# Tuning a nanobody against a Chloroflexota HAD family hydrolase

The target, a HAD family hydrolase from Chloroflexota: MRLKIFFDVDYTILAVDNSLRPGTRDTFEKLISDGHDVYIWSGVGLRNAEIRHHDLQDLVSGVYRKPIQNYVAGLLEFDVPHWPDFVIDDYPEIVETFGGVVCQPYYFRSASDDEMERIYGIISEFAETGESAQVGYRAATNGRPPTQE

The starting nanobody: QVQLQESGGGLVQPGGSLRLSCAASGLDISKSDVGWFRQAPGKEREFVAMIRFSGGYTDYADSVKGRFTISRDNGKNTVYLQMDSLKPEDTAVYYCAAKEFIYRNGQLVYLYDSWGQGTQVTVSS

Here is the predicted structure of the unmutated complex.
């Protein structure tokens, strides 16, 4: 199944000091190799500078503002042109809305953090079977609307 | 100019208590994510506790759950870390850090992050 996968920035891929979570680049590369599209979004705003700082621009299909409430309506409000098929975020409400993984928050740099490897495994299982039994996985409350015209 | 100032560190016996303060100026902690972090000699800085702007959500490192409590006093623009049942392994320099969100174009946005200078906590007999 080809997925449009949306990663949050703060405490998901970047720590409080803006260091990159271990395995983020490898995970993005593997997801692209598997045929998925990777997107970045943040309630803070457009994070192009941080994405460029970490040399991730060539792996990311788009950078958007993330709704922090009214998530489905917020896609239109913030000109997000793609439905999120799978969301990675440390905050559960948006994950429960679209489906995805509630990840362990990455508050400060840690070379031993392996959450990105776990997230990749869950995405791969979901892409294969449509579900996952792993901790943090949430089925979508709101399904993708029917394709318009 | 944003400044964070930690205080309340000191020497304490095992089983004792301390309360750390993180006083902010130049930012509004009621609109900030504020965390405590620590660094022991010869170790990497690690997460201790976080209180988030949205909903007052709190989170703790497993090693301190049930012993430490993070809270904030918006009137004093200050975040606290109450540390109870202290152990020698809690010995470290403790730092606070904040990310303030501001309202722009009808949307909350993150504006900047800041760190304090640190306060020493020593737990020994």
């Amino acid at each position: 199944m080809r997925l449009k996968i949306f990663f949050d920035v703060d405490y998901t891929i970047l720590a409080v000091d803006n260091s990159l979570r271990p395995g983020t680049r490898d995970t993005f590369e593997k997801l692209i190799s598997d045929g998925h599209d990777v997107y970045i979004w943040s309630g803070v705003g457009l994070r192009n500078a941080e994405i460029r700082h970490h040399d991730l621009q060539d792996l990311v299909s788009g950078v958007y503002r993330k709704p922090i409430q009214n998530y489905v309506a917020g896609l239109l409000e913030f000109d997000v042109p793609h439905w999120p098929d799978f969301v990675i975020d440390d905050y559960p409400e948006i994950v429960e809305t679209f489906g995805g993984v509630v990840c362990q928050p990455y508050y400060f740099r840690s070379a031993s953090d392996d959450e990105m490897e776990r997230i990749y495994g869950i995405i791969s299982e979901f892409a294969e079977t449509g579900e996952s039994a792993q901790v943090g996985y949430r089925a979508a409350t709101n399904g993708r609307p029917p394709t318009q015209e | 100019q944003v400044q964070l100032q930690e205080s309340g560190g000191g020497l304490v016996q095992p089983g004792g208590s301390l309360r750390l303060s993180c006083a902010a100026s130049g930012l509004d902690i009621s609109k900030s994510d504020v965390g405590w972090f620590r660094q022991a000699p010869g170790k990497e800085r690690e997460f201790v506790a976080m209180i988030r702007f949205s909903g007052g959500y709190t989170d703790y490192a497993d090693s301190v759950k049930g012993r430490f409590t993070i809270s904030r006093d918006n009137g004093k623009n200050t975040v606290y870390l109450q540390m109870d049942s202290l152990k020698p392994e809690d010995t470290a320099v403790y730092y606070c850090a904040a990310k303030e969100f501001i309202y722009r174009n009808g949307q909350l946005v993150y504006l900047y992050d800041s760190w304090g200078q640190g306060t020493q906590v020593t737990v020994s007999s």

The site is mostly loops. The target's Tyr107 and Phe108 meet the nanobody's framework, Tyr107 and Asp90 meet CDR2, and Asp10, Val16, Val44 and Ile68 meet CDR3. All structures and effects on binding here are computed by a prediction model, not measured.

Numbering runs sequentially along each chain, not by an antibody scheme. Swaps are always in the binder, and each candidate is built from the best so far, the working design.

1. The first candidate combines R52Y, F101S and Y110N. The binder's Arg52 forms a salt bridge with the target's Asp90 and hydrogen-bonds to its Tyr107, while Phe101 and Tyr110 rest against the target's Val44. The predicted effect on binding is strongly unfavorable. No reliable complex emerges, perhaps because a charge pair and two hydrophobic contacts go at once.

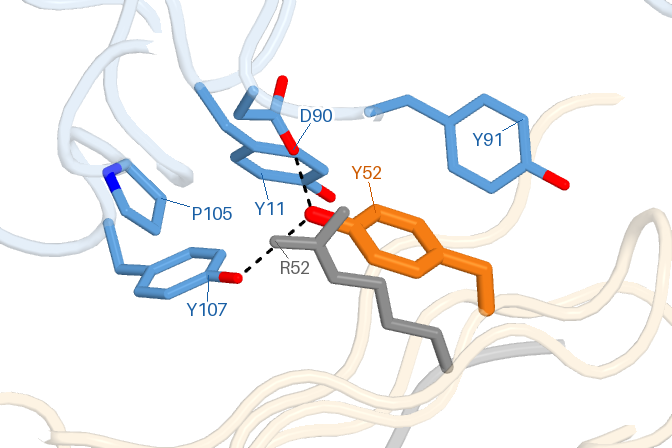
R52Y near the target's Asp90 and Tyr107, with the old side chain gray, the new one orange and target residues blue. These views use one predicted model apiece and draw its polar contacts as dashes; a bond that most other predictions lack is treated as absent in the text.

2. F101I changes a contact with the target's Val44, and D113V replaces an aspartate grazing its Val16 and Asp17. Relative to the working design, still the original, the pair makes the modelled interaction much weaker. The binder cannot be placed with confidence, leaving no contacts to explain why.

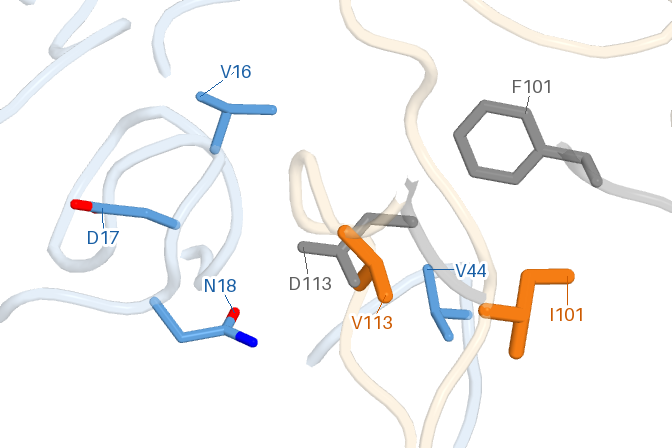
F101I and D113V, overlaid on the earlier pose, with the target's Val16, Asp17 and Val44.

3. Y57R and Y103R replace tyrosines without lasting target contacts, while Y110P alters a residue against the target's Val44. With these swaps, predicted affinity climbs sharply. Arg57 grips the target's Asp90 by a salt bridge and a backbone hydrogen bond, Pro110 still meets Val44, and Arg103 only brushes Ile68. The binder's Leu108 gains a backbone hydrogen bond to the target's Gly43, though Lys99 loses its salt bridge to Asp10. A second positive charge at Asp90 plausibly helps, but no swap is isolated. All three enter the working design.

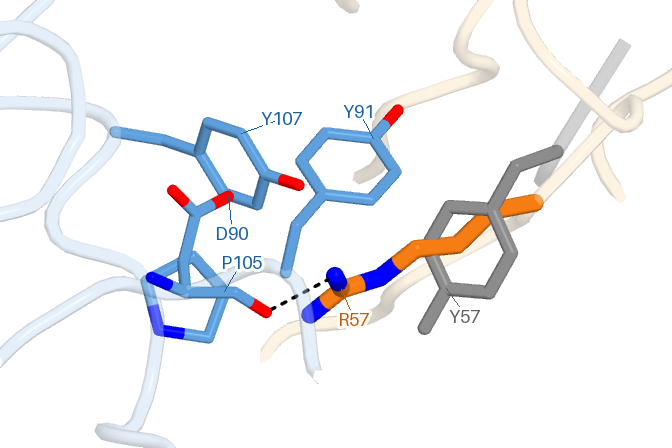
Y57R beside the target's Asp90 and Tyr91.

4. R52E reverses the charge facing the target's Asp90, at a position also touching its Tyr11, Tyr91 and Tyr107. S54I replaces a serine skimming Tyr91. In the model, this candidate seems to bind about as strongly as the working design, which stays. The binder repositions: Glu52 hydrogen-bonds to Tyr91, Ile54 meets the target's Val44 and Ile68, and Lys99 regains Asp10. These gains may offset having two acids close together.

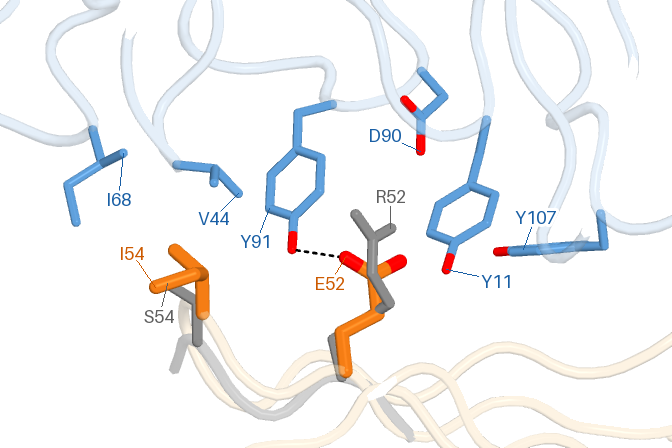
R52E and S54I, with the old binder overlaid on the new pose, near the target's Val44, Ile68, Asp90 and Tyr91.

5. R52Y and R57K exchange both arginines paired with the target's Asp90. The computed effect is heavily unfavorable. In an altered pose, Tyr52 hydrogen-bonds to Asp90, while Lys57 lies against the target's Tyr91. Neither forms a salt bridge, suggesting that simply keeping a positive charge nearby is not enough.

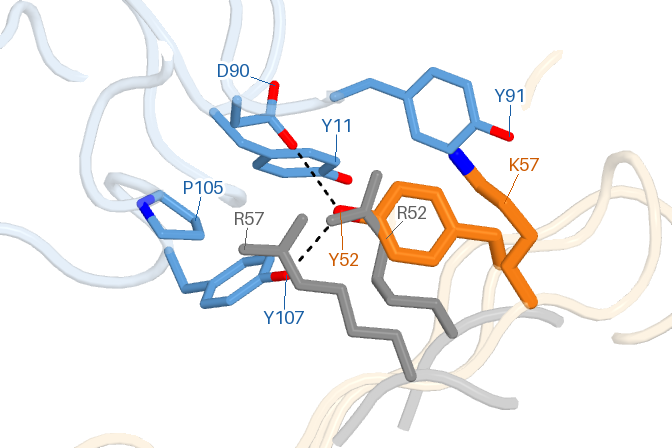
R52Y and R57K around the target's Asp90, Tyr91 and Tyr107.

6. R52Y, at the Asp90 salt bridge, now comes with N105D, where asparagine grazes the target's Phe78. Together they make the predicted interaction far weaker. Tyr52 keeps the target's Tyr11 and Tyr107 but loses Asp90, and Asp105 holds nothing. The binder's Arg57 also loses its backbone hydrogen bond to Asp90, so a loosened grip there is a likely cause.

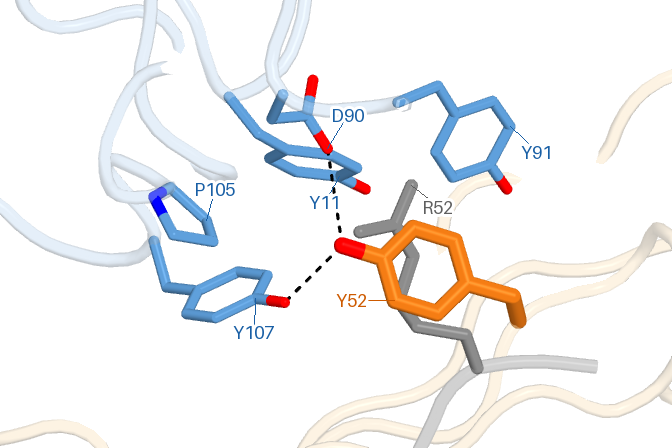
R52Y among the target's Tyr11, Asp90 and Tyr107.

7. D33M replaces a hydrogen-bond partner of the target's Tyr11, R52V replaces an Asp90 partner, and N105F changes the light contact with Phe78. Predicted affinity falls steeply. The model finds no convincing arrangement, possibly because nonpolar side chains cannot replace those polar bonds.

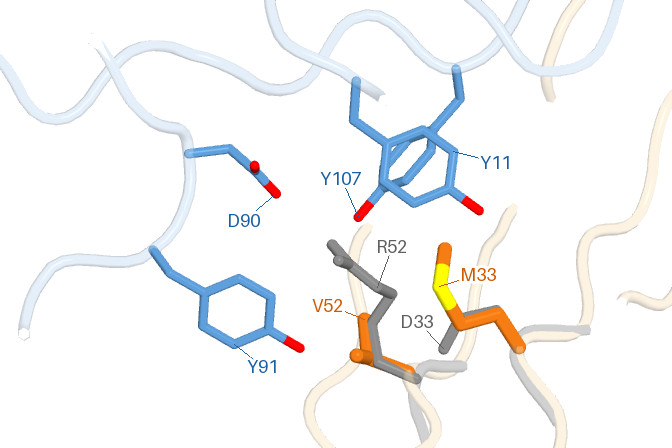
R52V and D33M, overlaid on the earlier pose, with the target's Tyr11 and Asp90.

8. Next come D59Y and L108K. The binder's Asp59 hydrogen-bonds to the target's Tyr107, and its Leu108 touches Ile68 and bonds to Gly43 through the backbone. This candidate appears to bind much less strongly in the model. Tyr59 reaches the target's Tyr107 and Phe108 without the hydrogen bond, and Lys108 disengages. The binder moves and sheds framework contacts with both rings, so the added bulk may disturb their fit.

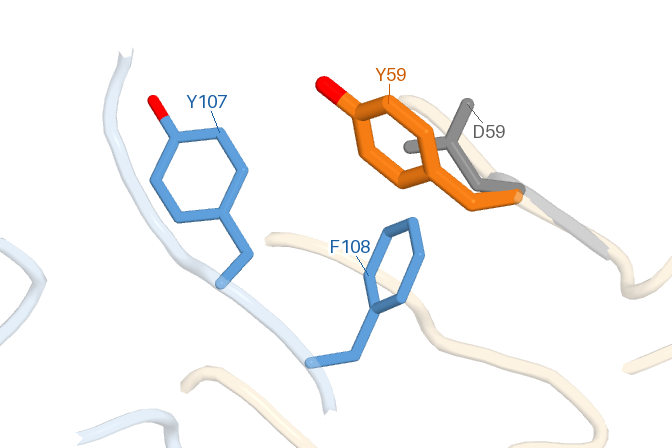
D59Y by the target's Tyr107 and Phe108, with the old binder overlaid on the new pose.

9. R52K changes an Asp90 partner, K99T a contact with the target's Val16, and Q107Y a contact with its Phe78. The predicted effect is markedly unfavorable. Lys52 keeps the salt bridge but loses the target's Tyr91 and the hydrogen bond to its Tyr107, while Thr99 falls out of contact. The binder's new Tyr107 meets the target's Val44, Gly45 and Arg65, apparently without compensating.

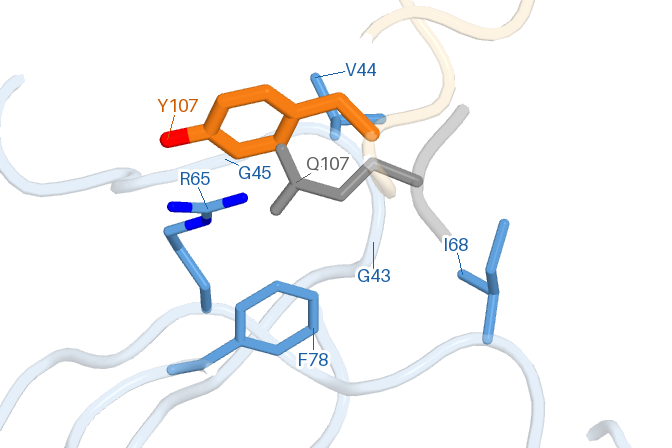
Q107Y near the target's Val44, Gly45, Arg65 and Phe78.

10. S54R alters the light contact with the target's Tyr91, R57P an Asp90 partner, and F101I a Val44 contact. The modelled interaction becomes much weaker. As the binder resettles, Arg54 only skims Ile68 and Tyr91, Ile101 keeps Val44, and Pro57 engages nothing. Losing Arg57's hold on Asp90 is the likeliest cost.

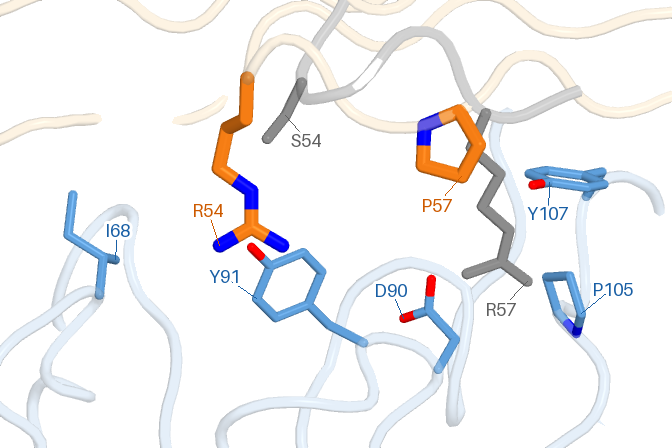
R57P and S54R near the target's Ile68, Asp90 and Tyr91.

11. R52Y and R57Y put tyrosines at both positions facing the target's Asp90, alongside F101I at its Val44. Computed affinity drops a long way. No dependable complex forms, consistent with Asp90 having lost both positive partners.

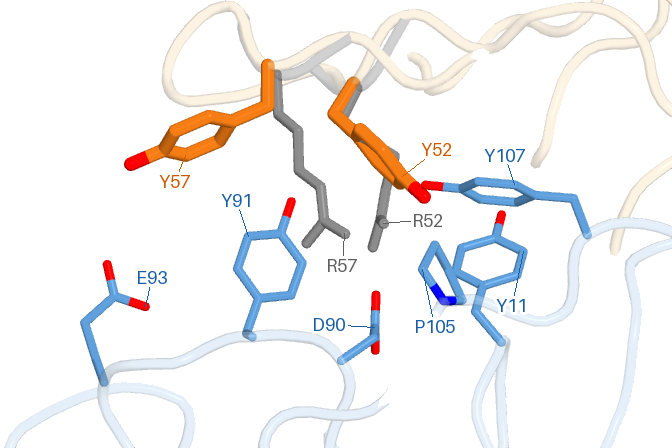
R52Y and R57Y, overlaid on the earlier pose, around the target's Asp90 and Tyr107.

12. R52Y, K99F and N105Y bring aromatic rings to positions touching the target's Asp90, Val16 and Phe78, respectively. This candidate is expected to bind far less strongly than the working design. Its placement is uncertain, so the cause is too, though every candidate carrying R52Y has fared poorly.

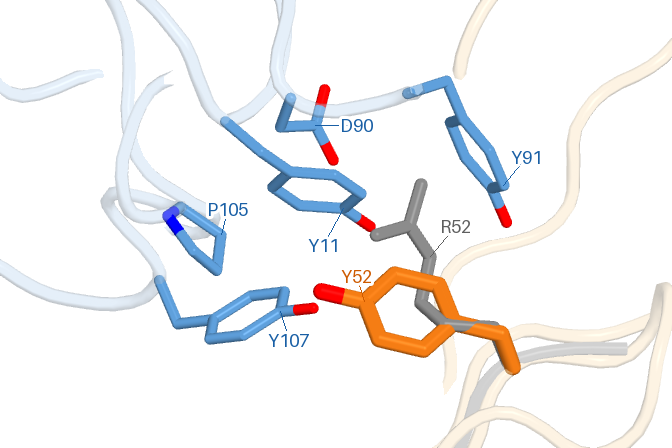
R52Y, overlaid on the earlier pose, with the target's Asp90, Tyr91 and Tyr107.

13. S54R replaces the serine skimming the target's Tyr91, and D113V an aspartate that now has no lasting contact. The predicted effect is favorable. Despite the target's nearby Lys66, Arg54 hydrogen-bonds to Tyr71 and the Ile68 backbone, and its own backbone bonds to Tyr91. Val113 rests against the target's Asp17, where an acid would be less welcome. The binder's Lys99 regains Asp10, while its Leu108 releases Gly43 and Ile68. Unlike candidate 10, this one retains Arg57, which may let Arg54 settle. Both swaps join the working design.

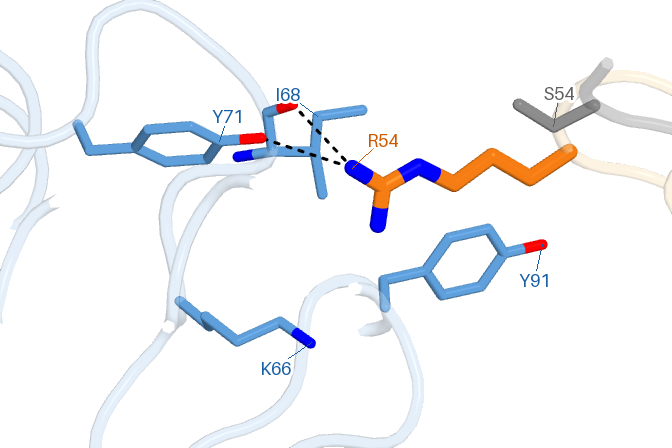
S54R among the target's Lys66, Ile68, Tyr71 and Tyr91.

14. K31R changes a CDR1 residue with no regular target contact, and F101I changes the ring against the target's Val44. They make the predicted interaction stronger. Arg31 stays unengaged, Ile101 keeps Val44, and the binder's Val113 now reaches the target's Val16. These small changes do not clearly explain the gain. Both swaps are kept, so F101I and D113V, which fared poorly together in candidate 2, evidently depend on their context.

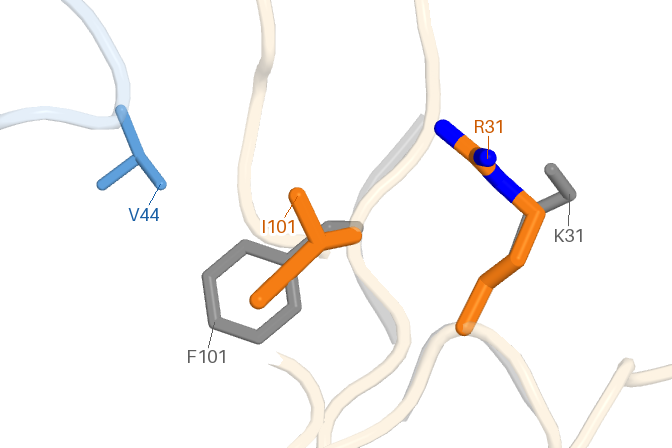
F101I and K31R, shown with the target's Val44.

15. R57F replaces an arginine touching the target's Asp90 and Tyr91, and P110Y restores the original tyrosine at a Val44 contact. Predicted affinity plunges. Phe57 only grazes the target's Tyr107, Tyr110 finds no partner, and the binder's Val113 leaves Val16 and Asp17. Weakening both CDR2 and CDR3 contacts probably accounts for it.

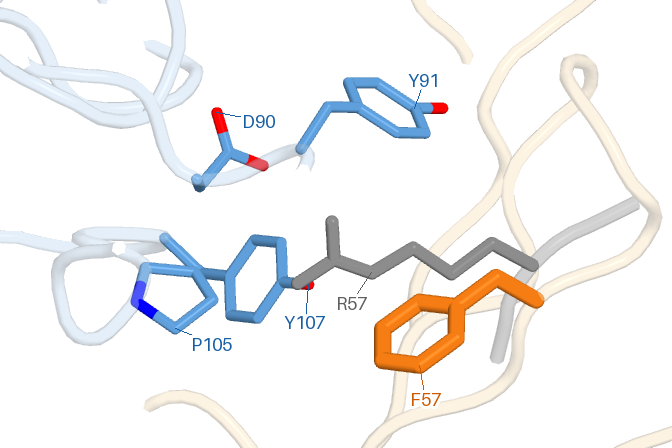
R57F near the target's Asp90, Tyr91 and Tyr107.

16. D59P changes a hydrogen-bond partner of the target's Tyr107, Y112F a faint contact with its Asn18, and V113N a contact with its Val16 and Asp17. The model suggests much weaker binding than the working design. Pro59 touches Tyr107 but cannot make that bond, and Phe112 and Asn113 sit idle. The binder shifts, and Arg52 and Arg54 lose interactions with the target's Tyr91, hinting that Asp59 helps position CDR2.

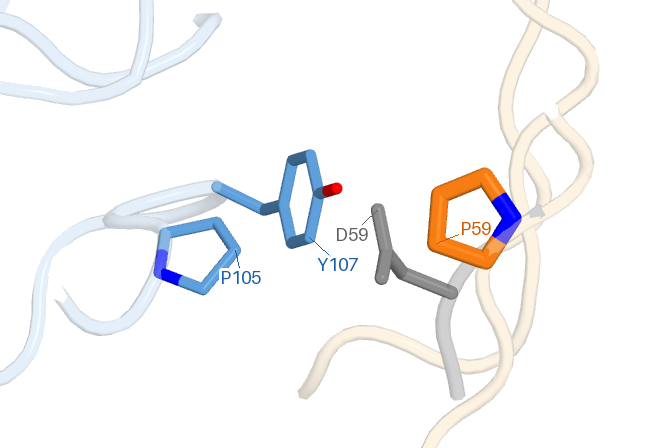
D59P beside the target's Pro105 and Tyr107.

Candidate 14 is the best overall. It carries K31R, S54R, Y57R, F101I, Y103R, Y110P and D113V, and is predicted to bind far better than the start, with a confidently modelled interface.

Its sequence: QVQLQESGGGLVQPGGSLRLSCAASGLDISRSDVGWFRQAPGKEREFVAMIRFRGGRTDYADSVKGRFTISRDNGKNTVYLQMDSLKPEDTAVYYCAAKEIIRRNGQLVPLYVSWGQGTQVTVSS

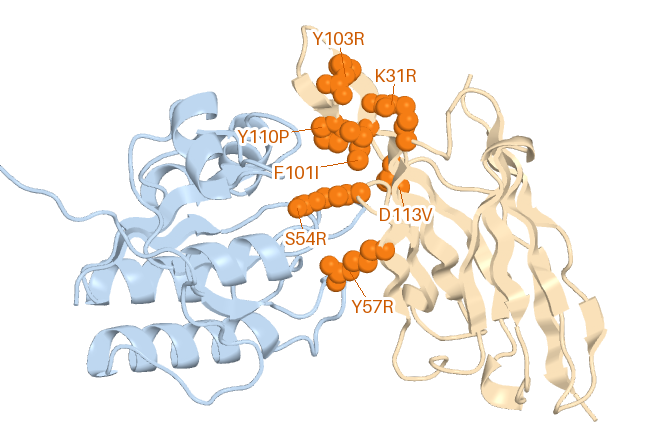
The final complex, target pale blue and binder pale orange, with side chains that differ from the start as orange spheres.

So what does this target want? The predictions favor arginines at binder positions 52 and 57 around the target's Asp90, and another at 54 reaching its Ile68, Tyr71 and Tyr91. They favor hydrogen-bonding aspartates at 33 and 59, facing the target's Tyr11 and Tyr107, and a lysine at 99 for its Asp10.

Elsewhere the modelled fit is mostly nonpolar. The binder's Ile101, Leu108 and Pro110 surround the target's Val44, and Val113 covers Val16. The binder's Phe37, Arg45, Phe47, Met50 and Trp115 cradle the target's Tyr107 and Phe108.

The predictions argue against replacing Arg57 or Asp59, and against tyrosine at 52. Only the glutamate paired with Ile54 replaces Arg52 without a predicted loss, and it does so in a different pose. Because every candidate combines swaps, these preferences remain inferences about side chains working together.